# Reading a minibinder's interface with esterase YqiA

A lone arginine stands among the aspartates and glutamates on one face of YqiA, an esterase from Gammaproteobacteria. Aromatic and aliphatic side chains share this largely acidic site, which our 76-residue minibinder meets mainly with its first two helices.

Target sequence: MLIYIHGFNSSPESYKASLLKSCADKINMPDILEIPALSFDPAVATDQLLKIVQKYQQHNAMRPLCFIGSSLGGYYATWLAEKFDSRVVLINPAVKPYELFEDYLGFNRNIYTGEEYMLTMEHVEQLKKYRVKEITKPDRYLLMVQTGDEVLDYNQALEKYAAVPSIVEEGGGHEFIEFDRHLETVLAFCGINCLKAYS

Starting binder: GRRERYRQKRAIYRARKLVGAARRAEAAGDDNPGLVRFLRSRHDAIRGAARSFEPKYARQALRYLAVVRDYVERHQ

Computed backbone of the complex, before any changes:
Amino acid sequence: MLIYIHGFNSSPESYKASLLKSCADKINMPDILEIPALSFDPAVATDQLLKIVQKYQQHNAMRPLCFIGSSLGGYYATWLAEKFDSRVVLINPAVKPYELFEDYLGFNRNIYTGEEYMLTMEHVEQLKKYRVKEITKPDRYLLMVQTGDEVLDYNQALEKYAAVPSIVEEGGGHEFIEFDRHLETVLAFCGINCLKAYS
Amino acid sequence: GRRERYRQKRAIYRARKLVGAARRAEAAGDDNPGLVRFLRSRHDAIRGAARSFEPKYARQALRYLAVVRDYVERHQ
Repeated sequence: MLIYIHGFNSSPESYKASLLKSCADKINMPDILEIPALSFDPAVATDQLLKIVQKYQQHNAMRPLCFIGSSLGGYYATWLAEKFDSRVVLINPAVKPYELFEDYLGFNRNIYTGEEYMLTMEHVEQLKKYRVKEITKPDRYLLMVQTGDEVLDYNQALEKYAAVPSIVEEGGGHEFIEFDRHLETVLAFCGINCLKAYS
Repeated sequence: GRRERYRQKRAIYRARKLVGAARRAEAAGDDNPGLVRFLRSRHDAIRGAARSFEPKYARQALRYLAVVRDYVERHQ
């Protein structure tokens, strides 16, 4: 089971999500991938994720889970991986997303869904509850960063995840440019042999 | 320092995303008052913040904001 966890206000056109969906379809395993539409509200978003995992474990006890998280989704993915002892792929992950949320306090609109909401300091405080101070079992992690990330200081991720397997690319950006080049590696890390599913 | 530099970079990134939203709405022929109101609000906030940016970052932000402002003024 793969769960893709998108970032705040989701990635543009769900590029990475679309690639993962296309690969799952090409290998005739469309049900291995879950891509939930997460609330902006951290308490609601994490409850959504917990319910998905709990439902899966109830019906598929001891079947492996792998989380794939981008940006804010990486922060949630680390929390879930430590909670459920699962493999995790992190793509330009946020380490201190509560500092970034302060830039968005007040009126917001999700420009893709049209949802309007008020972001408050209570939401920022809720986000801190999911902080993983120290990661365990570094080999469960695959860290992917591009040093050209204009939103996140990639050094924070390199410091937090110093002991994990990593793909560090010079240049690129926050959206992780040309992610398709690593699709096979990501899926293989999650235990899925997807031979050239995307060309 | 470094934290302040990233705050300026993030503001430019946000401005670029607003341009993308305006262009998608225009291409679709979508005249949405809620979107126009949101774009105006974010444009004004980023423009205000840009007054204190380093010159190169201010110029980059203002280039994106000009596109956003043109869209907002044509659809208000």

Every structure and every change in binding described here comes from a computer prediction, and none is measured. Each candidate is made from the best design so far, called the reference, and compared with it.

## Helix 1 and helix 2

Problem: What does K17→Q, on the binder's helix 1, do to the starting design?

Solution: Predicted affinity is lower, so K17 stays. The lysine hydrogen-bonds to target Y112, whereas glutamine only grazes target I111. In this setting, the shorter, neutral side chain seems to give up a polar contact without finding a replacement.

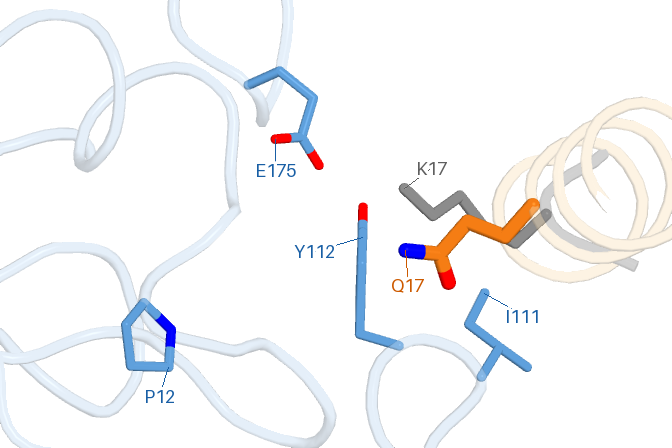
Binder edit K17→Q, with the old side chain in gray, the new one in orange and target residues, including I111, Y112 and E175, in blue. The close-ups each come from a single predicted structure, whose polar contacts are dashed; only those that persist from model to model count as bonds in the text.

Problem: How do G34→F and R42→L fare together on the binder's helix 2?

Solution: The candidate ranks lower and is dropped. In the reference, G34 brushes target R109 and E116, and R42 just reaches target F107. With both made hydrophobic, the binder cannot be placed reliably, so contacts cannot explain the loss, and neither edit can be singled out.

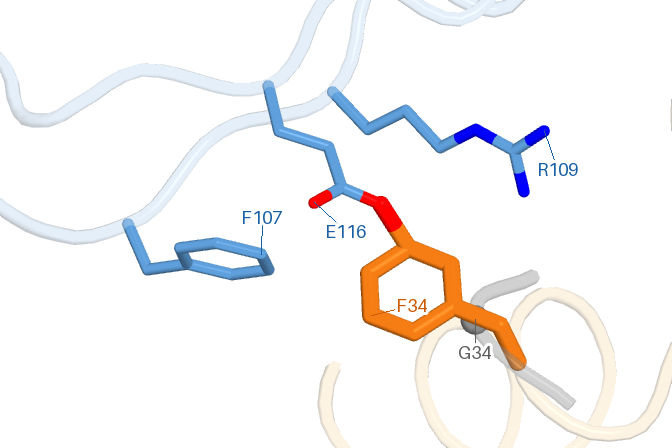
Binder edit G34→F, with target F107, R109 and E116.

Problem: What happens when Y6→F removes a hydroxyl from helix 1?

Solution: Computed binding goes up, and F6 enters the reference. Both rings lie against the target loop of E150, V151, L152 and D153. The hydroxyl appears unnecessary for that fit, but the unchanged contacts do not explain the gain.

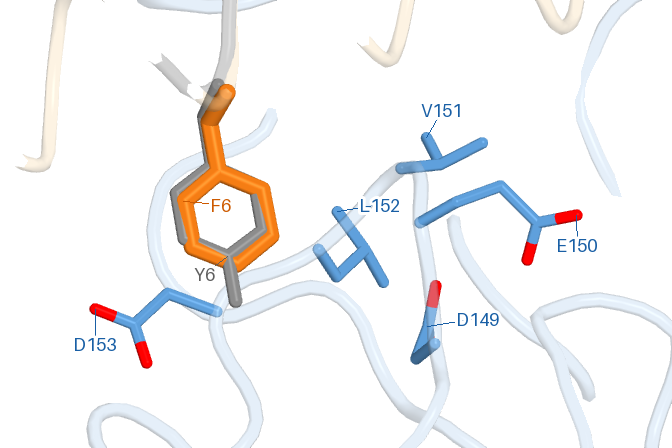
Binder edit Y6→F beside the target loop from D149 to D153.

Problem: Where does R37→M, on helix 2, place the design?

Solution: It ranks lower, and R37 is retained. The arginine has only a glancing contact with target E116 in this reference, while methionine settles against target F107. Perhaps a positive charge near E116, even loosely placed, is worth more than the new hydrophobic contact.

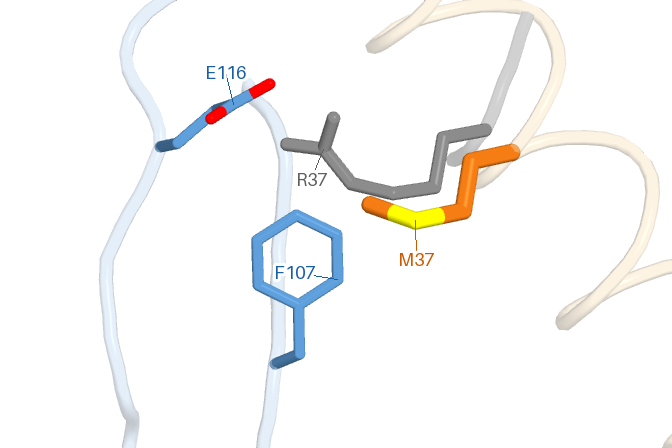
Binder edit R37→M, with target F107 and E116.

Problem: What comes of pairing R14→F with K17→E on helix 1?

Solution: This is expected to be a weaker binder, and neither edit is kept. F14 rests against target Y104 just as the arginine does. In the reference, K17 hydrogen-bonds to target Y112 and forms a salt bridge with target E175, whereas E17 puts a negative charge beside that acid. Binder K9 also loses touch with target E150. Repulsion is a plausible cause, though the edits are not tested separately.

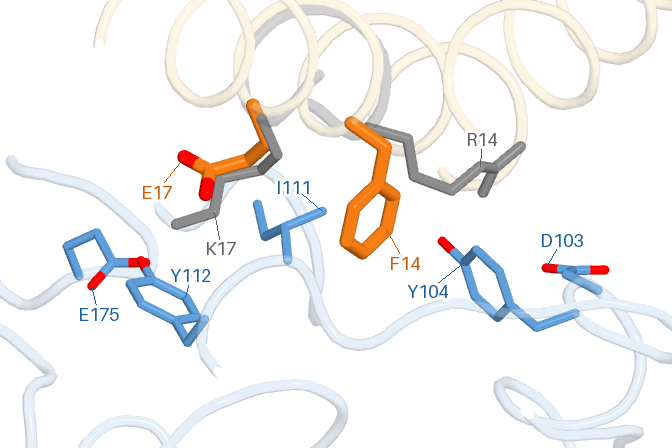
Binder edits R14→F and K17→E, with target residues including Y104, Y112 and E175.

## Helix 1 along the acidic surface

Problem: How does the interface respond to a smaller ring, Y13→H?

Solution: Computed binding goes down, so the tyrosine remains. Y13 nestles against target E150, V151, H174 and E175 and hydrogen-bonds to E175, while histidine reaches only V151. Binder K9 also parts from target E150, and binder K17 from target Y112 and E175, although binder R14 gains a salt bridge to target D103. The larger ring probably helps seat this whole stretch of helix.

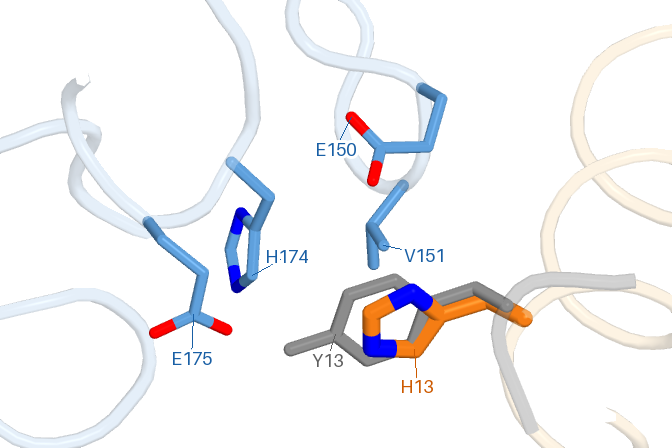
Binder edit Y13→H among target E150, V151, H174 and E175.

Problem: What is the effect of R2→H, near the binder's N-terminus?

Solution: Predicted affinity is about the same, and the reference keeps R2. Arginine lies along target D153 and forms a salt bridge with it, while histidine offers it a hydrogen bond. A full positive charge seems optional here.

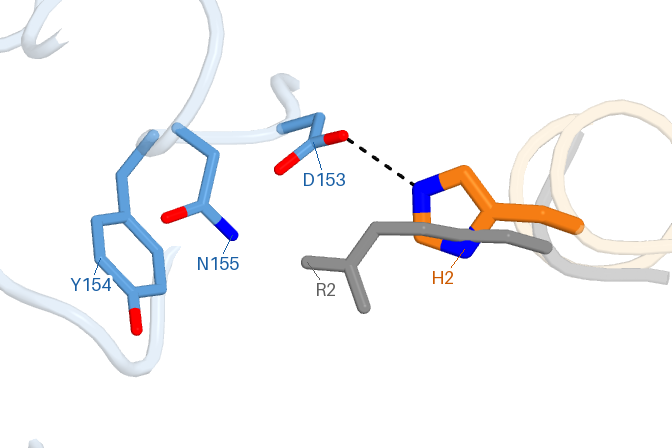
Binder edit R2→H, with target D153, Y154 and N155.

Problem: And what about R10→I, two turns along the same helix?

Solution: The candidate ranks far lower and is set aside. R10 lays its long side chain against target L100 and V151 and ends in a salt bridge with target D103. The isoleucine version has no trustworthy placement on the target, so its contacts are unknown. A short, branched hydrocarbon presumably cannot replace arginine's combination of reach and charge.

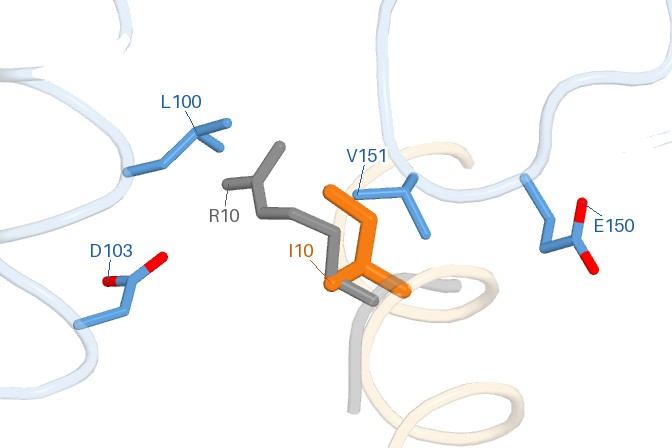
Binder edit R10→I, with target L100, D103, E150 and V151.

## Around the target's strand

Problem: What does N32→D do in the loop between binder helices 1 and 2?

Solution: Predicted affinity is higher, and D32 is carried forward. Asparagine only skims target R109, the site's lone arginine, but aspartate forms a salt bridge with it. The two side chains are nearly the same size, which points to charge as the reason. Even on an acidic surface, the nearest partner can call for another acid.

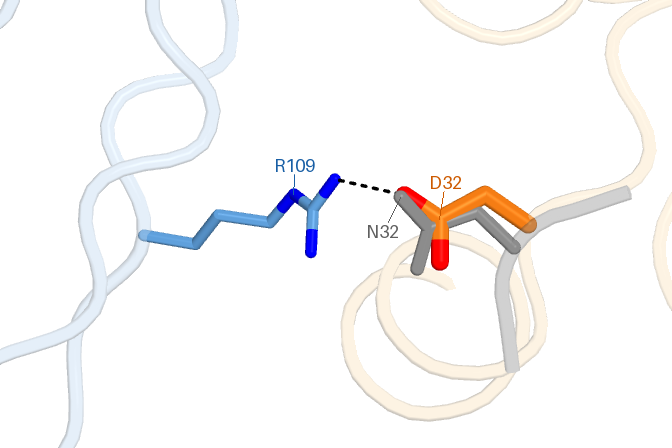
Binder edit N32→D next to target R109.

Problem: How does the binder fare with L18→Y on helix 1 and R42→Q on helix 2?

Solution: It is expected to be a stronger binder, and both edits join the reference. L18 makes no consistent contact, whereas Y18 leans on target I111. Position 42 stays at the fringe of target F107 with either side chain. Elsewhere, binder R24 comes to rest on target Y112, and binder R37 loses a salt bridge to target E116. The tyrosine's added packing is a tempting explanation, but the credit belongs to the pair.

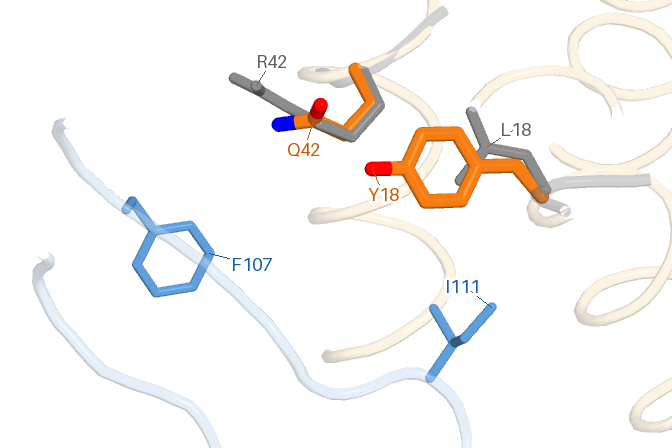
Binder edits L18→Y and R42→Q, with target F107 and I111.

Problem: What follows when F38→E puts an acid on helix 2?

Solution: Computed binding goes down sharply, and F38 stays. Its ring covers target F107, N108 and R109 on the strand, along with I111 in the adjoining loop. Glutamate touches only R109. Binder R24 and L35 also lose their contacts with target Y112 and R109, respectively, while binder R37 regains its salt bridge to target E116. An opposite charge near R109 appears to be a poor substitute for the ring's broad surface.

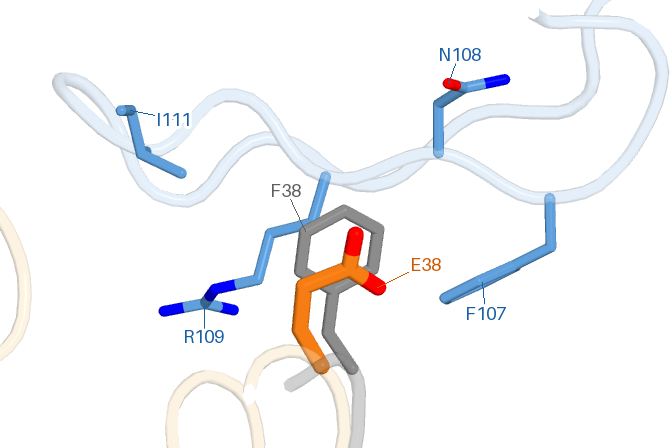
Binder edit F38→E, with target F107, N108, R109 and I111.

## Across the target's loops and strand

Problem: How does R2→K, one basic residue for another on helix 1, compare?

Solution: It ranks about level with the reference, which is left as it is. Lysine preserves the salt bridge to target D153 without arginine's close packing, suggesting that this packing contributes little.

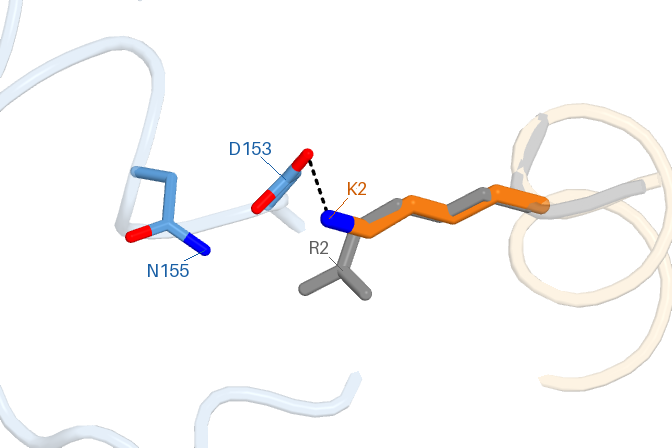
Binder edit R2→K, with target D153 and N155.

Problem: What if F38→I puts an aliphatic side chain on helix 2?

Solution: Predicted affinity is far lower, and the edit is discarded. Isoleucine meets target F107 and R109 but misses N108 and I111, which phenylalanine also reaches. Binder L35 again slips off target R109, and the salt bridge from binder R37 to target E116 returns. Since an acid and a branched hydrocarbon both fare badly, the ring's size and flat shape probably matter beyond hydrophobicity alone.

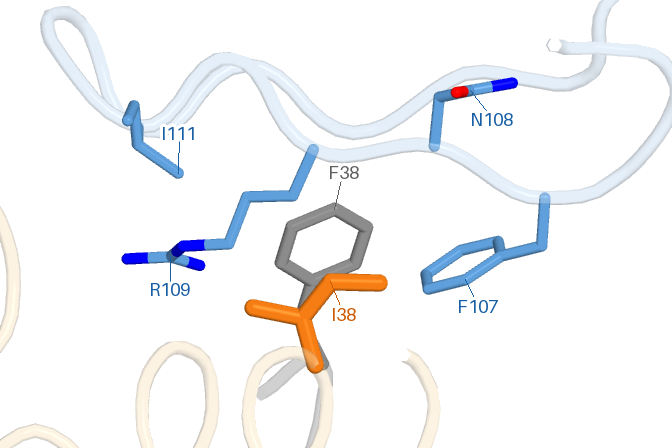
Binder edit F38→I, with target F107, N108, R109 and I111.

Problem: What does K17→Q do on helix 1 of the current reference?

Solution: Computed binding is essentially unchanged, and K17 remains. Here lysine forms a salt bridge with target E175, and glutamine trades it for a hydrogen bond to target Y112. In the starting design, the same edit finds no such partner and ranks lower. That may explain the difference, and it shows how an edit's effect can depend on the rest of the binder.

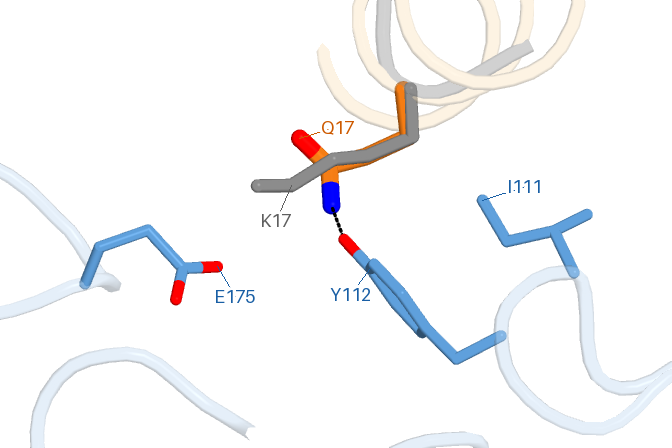
Binder edit K17→Q, with target I111, Y112 and E175.

Problem: How does a nonpolar side chain, R2→L, fare at the start of helix 1?

Solution: Predicted affinity holds roughly steady, and R2 stays in place. Leucine gives up the salt bridge to target D153 and makes only faint contact with it. Together with the histidine and lysine candidates, this suggests that a neat salt bridge in a model can add very little.

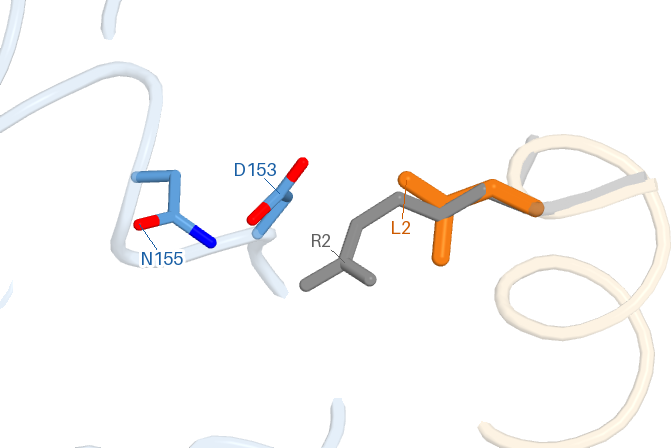
Binder edit R2→L, with target D153 and N155.

Problem: What happens when F6→Y returns the hydroxyl to helix 1?

Solution: The candidate ranks about the same, so the reference keeps F6. Either ring sits against target E150, V151, L152 and D153. Phenylalanine's earlier advantage does not show in this background, and the contacts offer no reason why.

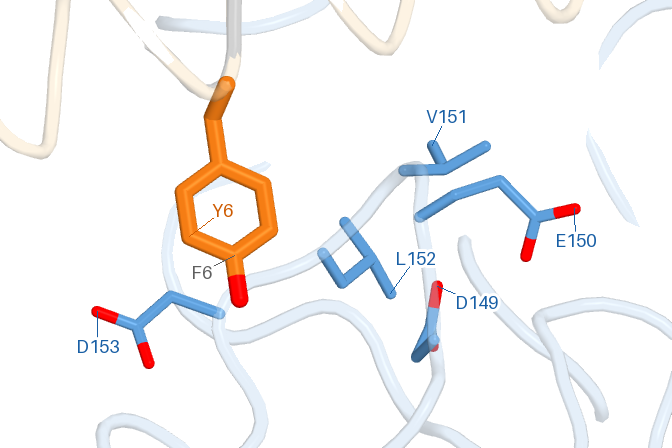
Binder edit F6→Y beside the target loop from D149 to D153.

Problem: How does F38→Y, which adds a hydroxyl on helix 2, affect the design?

Solution: Computed binding hardly moves, and F38 is retained. Tyrosine covers target F107, N108, R109 and I111 as phenylalanine does. Set beside the glutamate and isoleucine results, this supports the idea that the patch needs an aromatic ring.

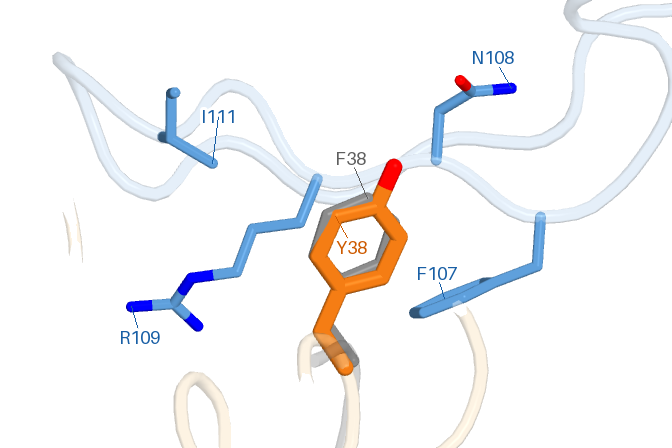
Binder edit F38→Y, with target F107, N108, R109 and I111.

## The whole interface

The best design carries Y6→F, L18→Y, N32→D and R42→Q. It ranks far higher than the start, and its interface is predicted with confidence.

Final binder: GRRERFRQKRAIYRARKYVGAARRAEAAGDDDPGLVRFLRSQHDAIRGAARSFEPKYARQALRYLAVVRDYVERHQ

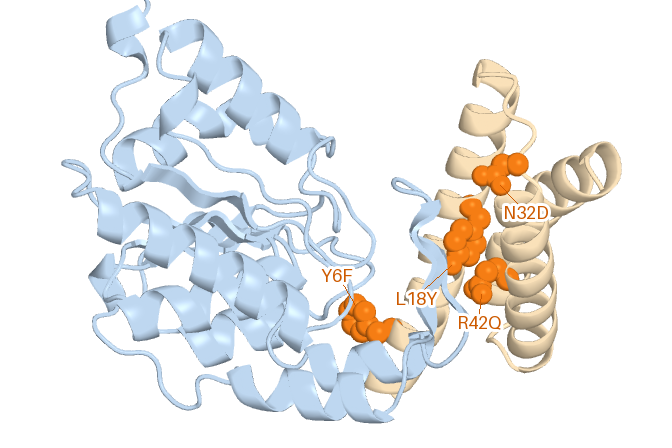
The final complex, with the target in pale blue, the binder in pale orange and the side chains that differ from the start as orange spheres.

What does YqiA want from a binder? Above all, the predictions favor arginine at binder position 10 and an aromatic ring at 38. In the final model, R10 lies across target L100 and V151, pairs with D103 and hydrogen-bonds to the V151 backbone. Phenylalanine or tyrosine at 38 covers the target strand from F107 to R109, plus I111.

Around these anchors, the predictions favor binder Y13 against target H174 and E175, and binder D32 opposite target R109. Phenylalanine at binder position 6 matches or beats tyrosine, and lysine at 17 matches or beats glutamine. Binder Y18, resting on target I111, is supported as a pair with Q42. Binder position 2 accepts charged, polar and nonpolar side chains alike.

The edits to avoid, by the same predictions, are those that remove the ring at binder position 38, shrink the ring at 13, or replace arginine with isoleucine at 10 or methionine at 37. An acid at 17, facing target E175, and hydrophobic residues at 14, 34 and 42 also deserve caution, though that evidence comes only from paired edits.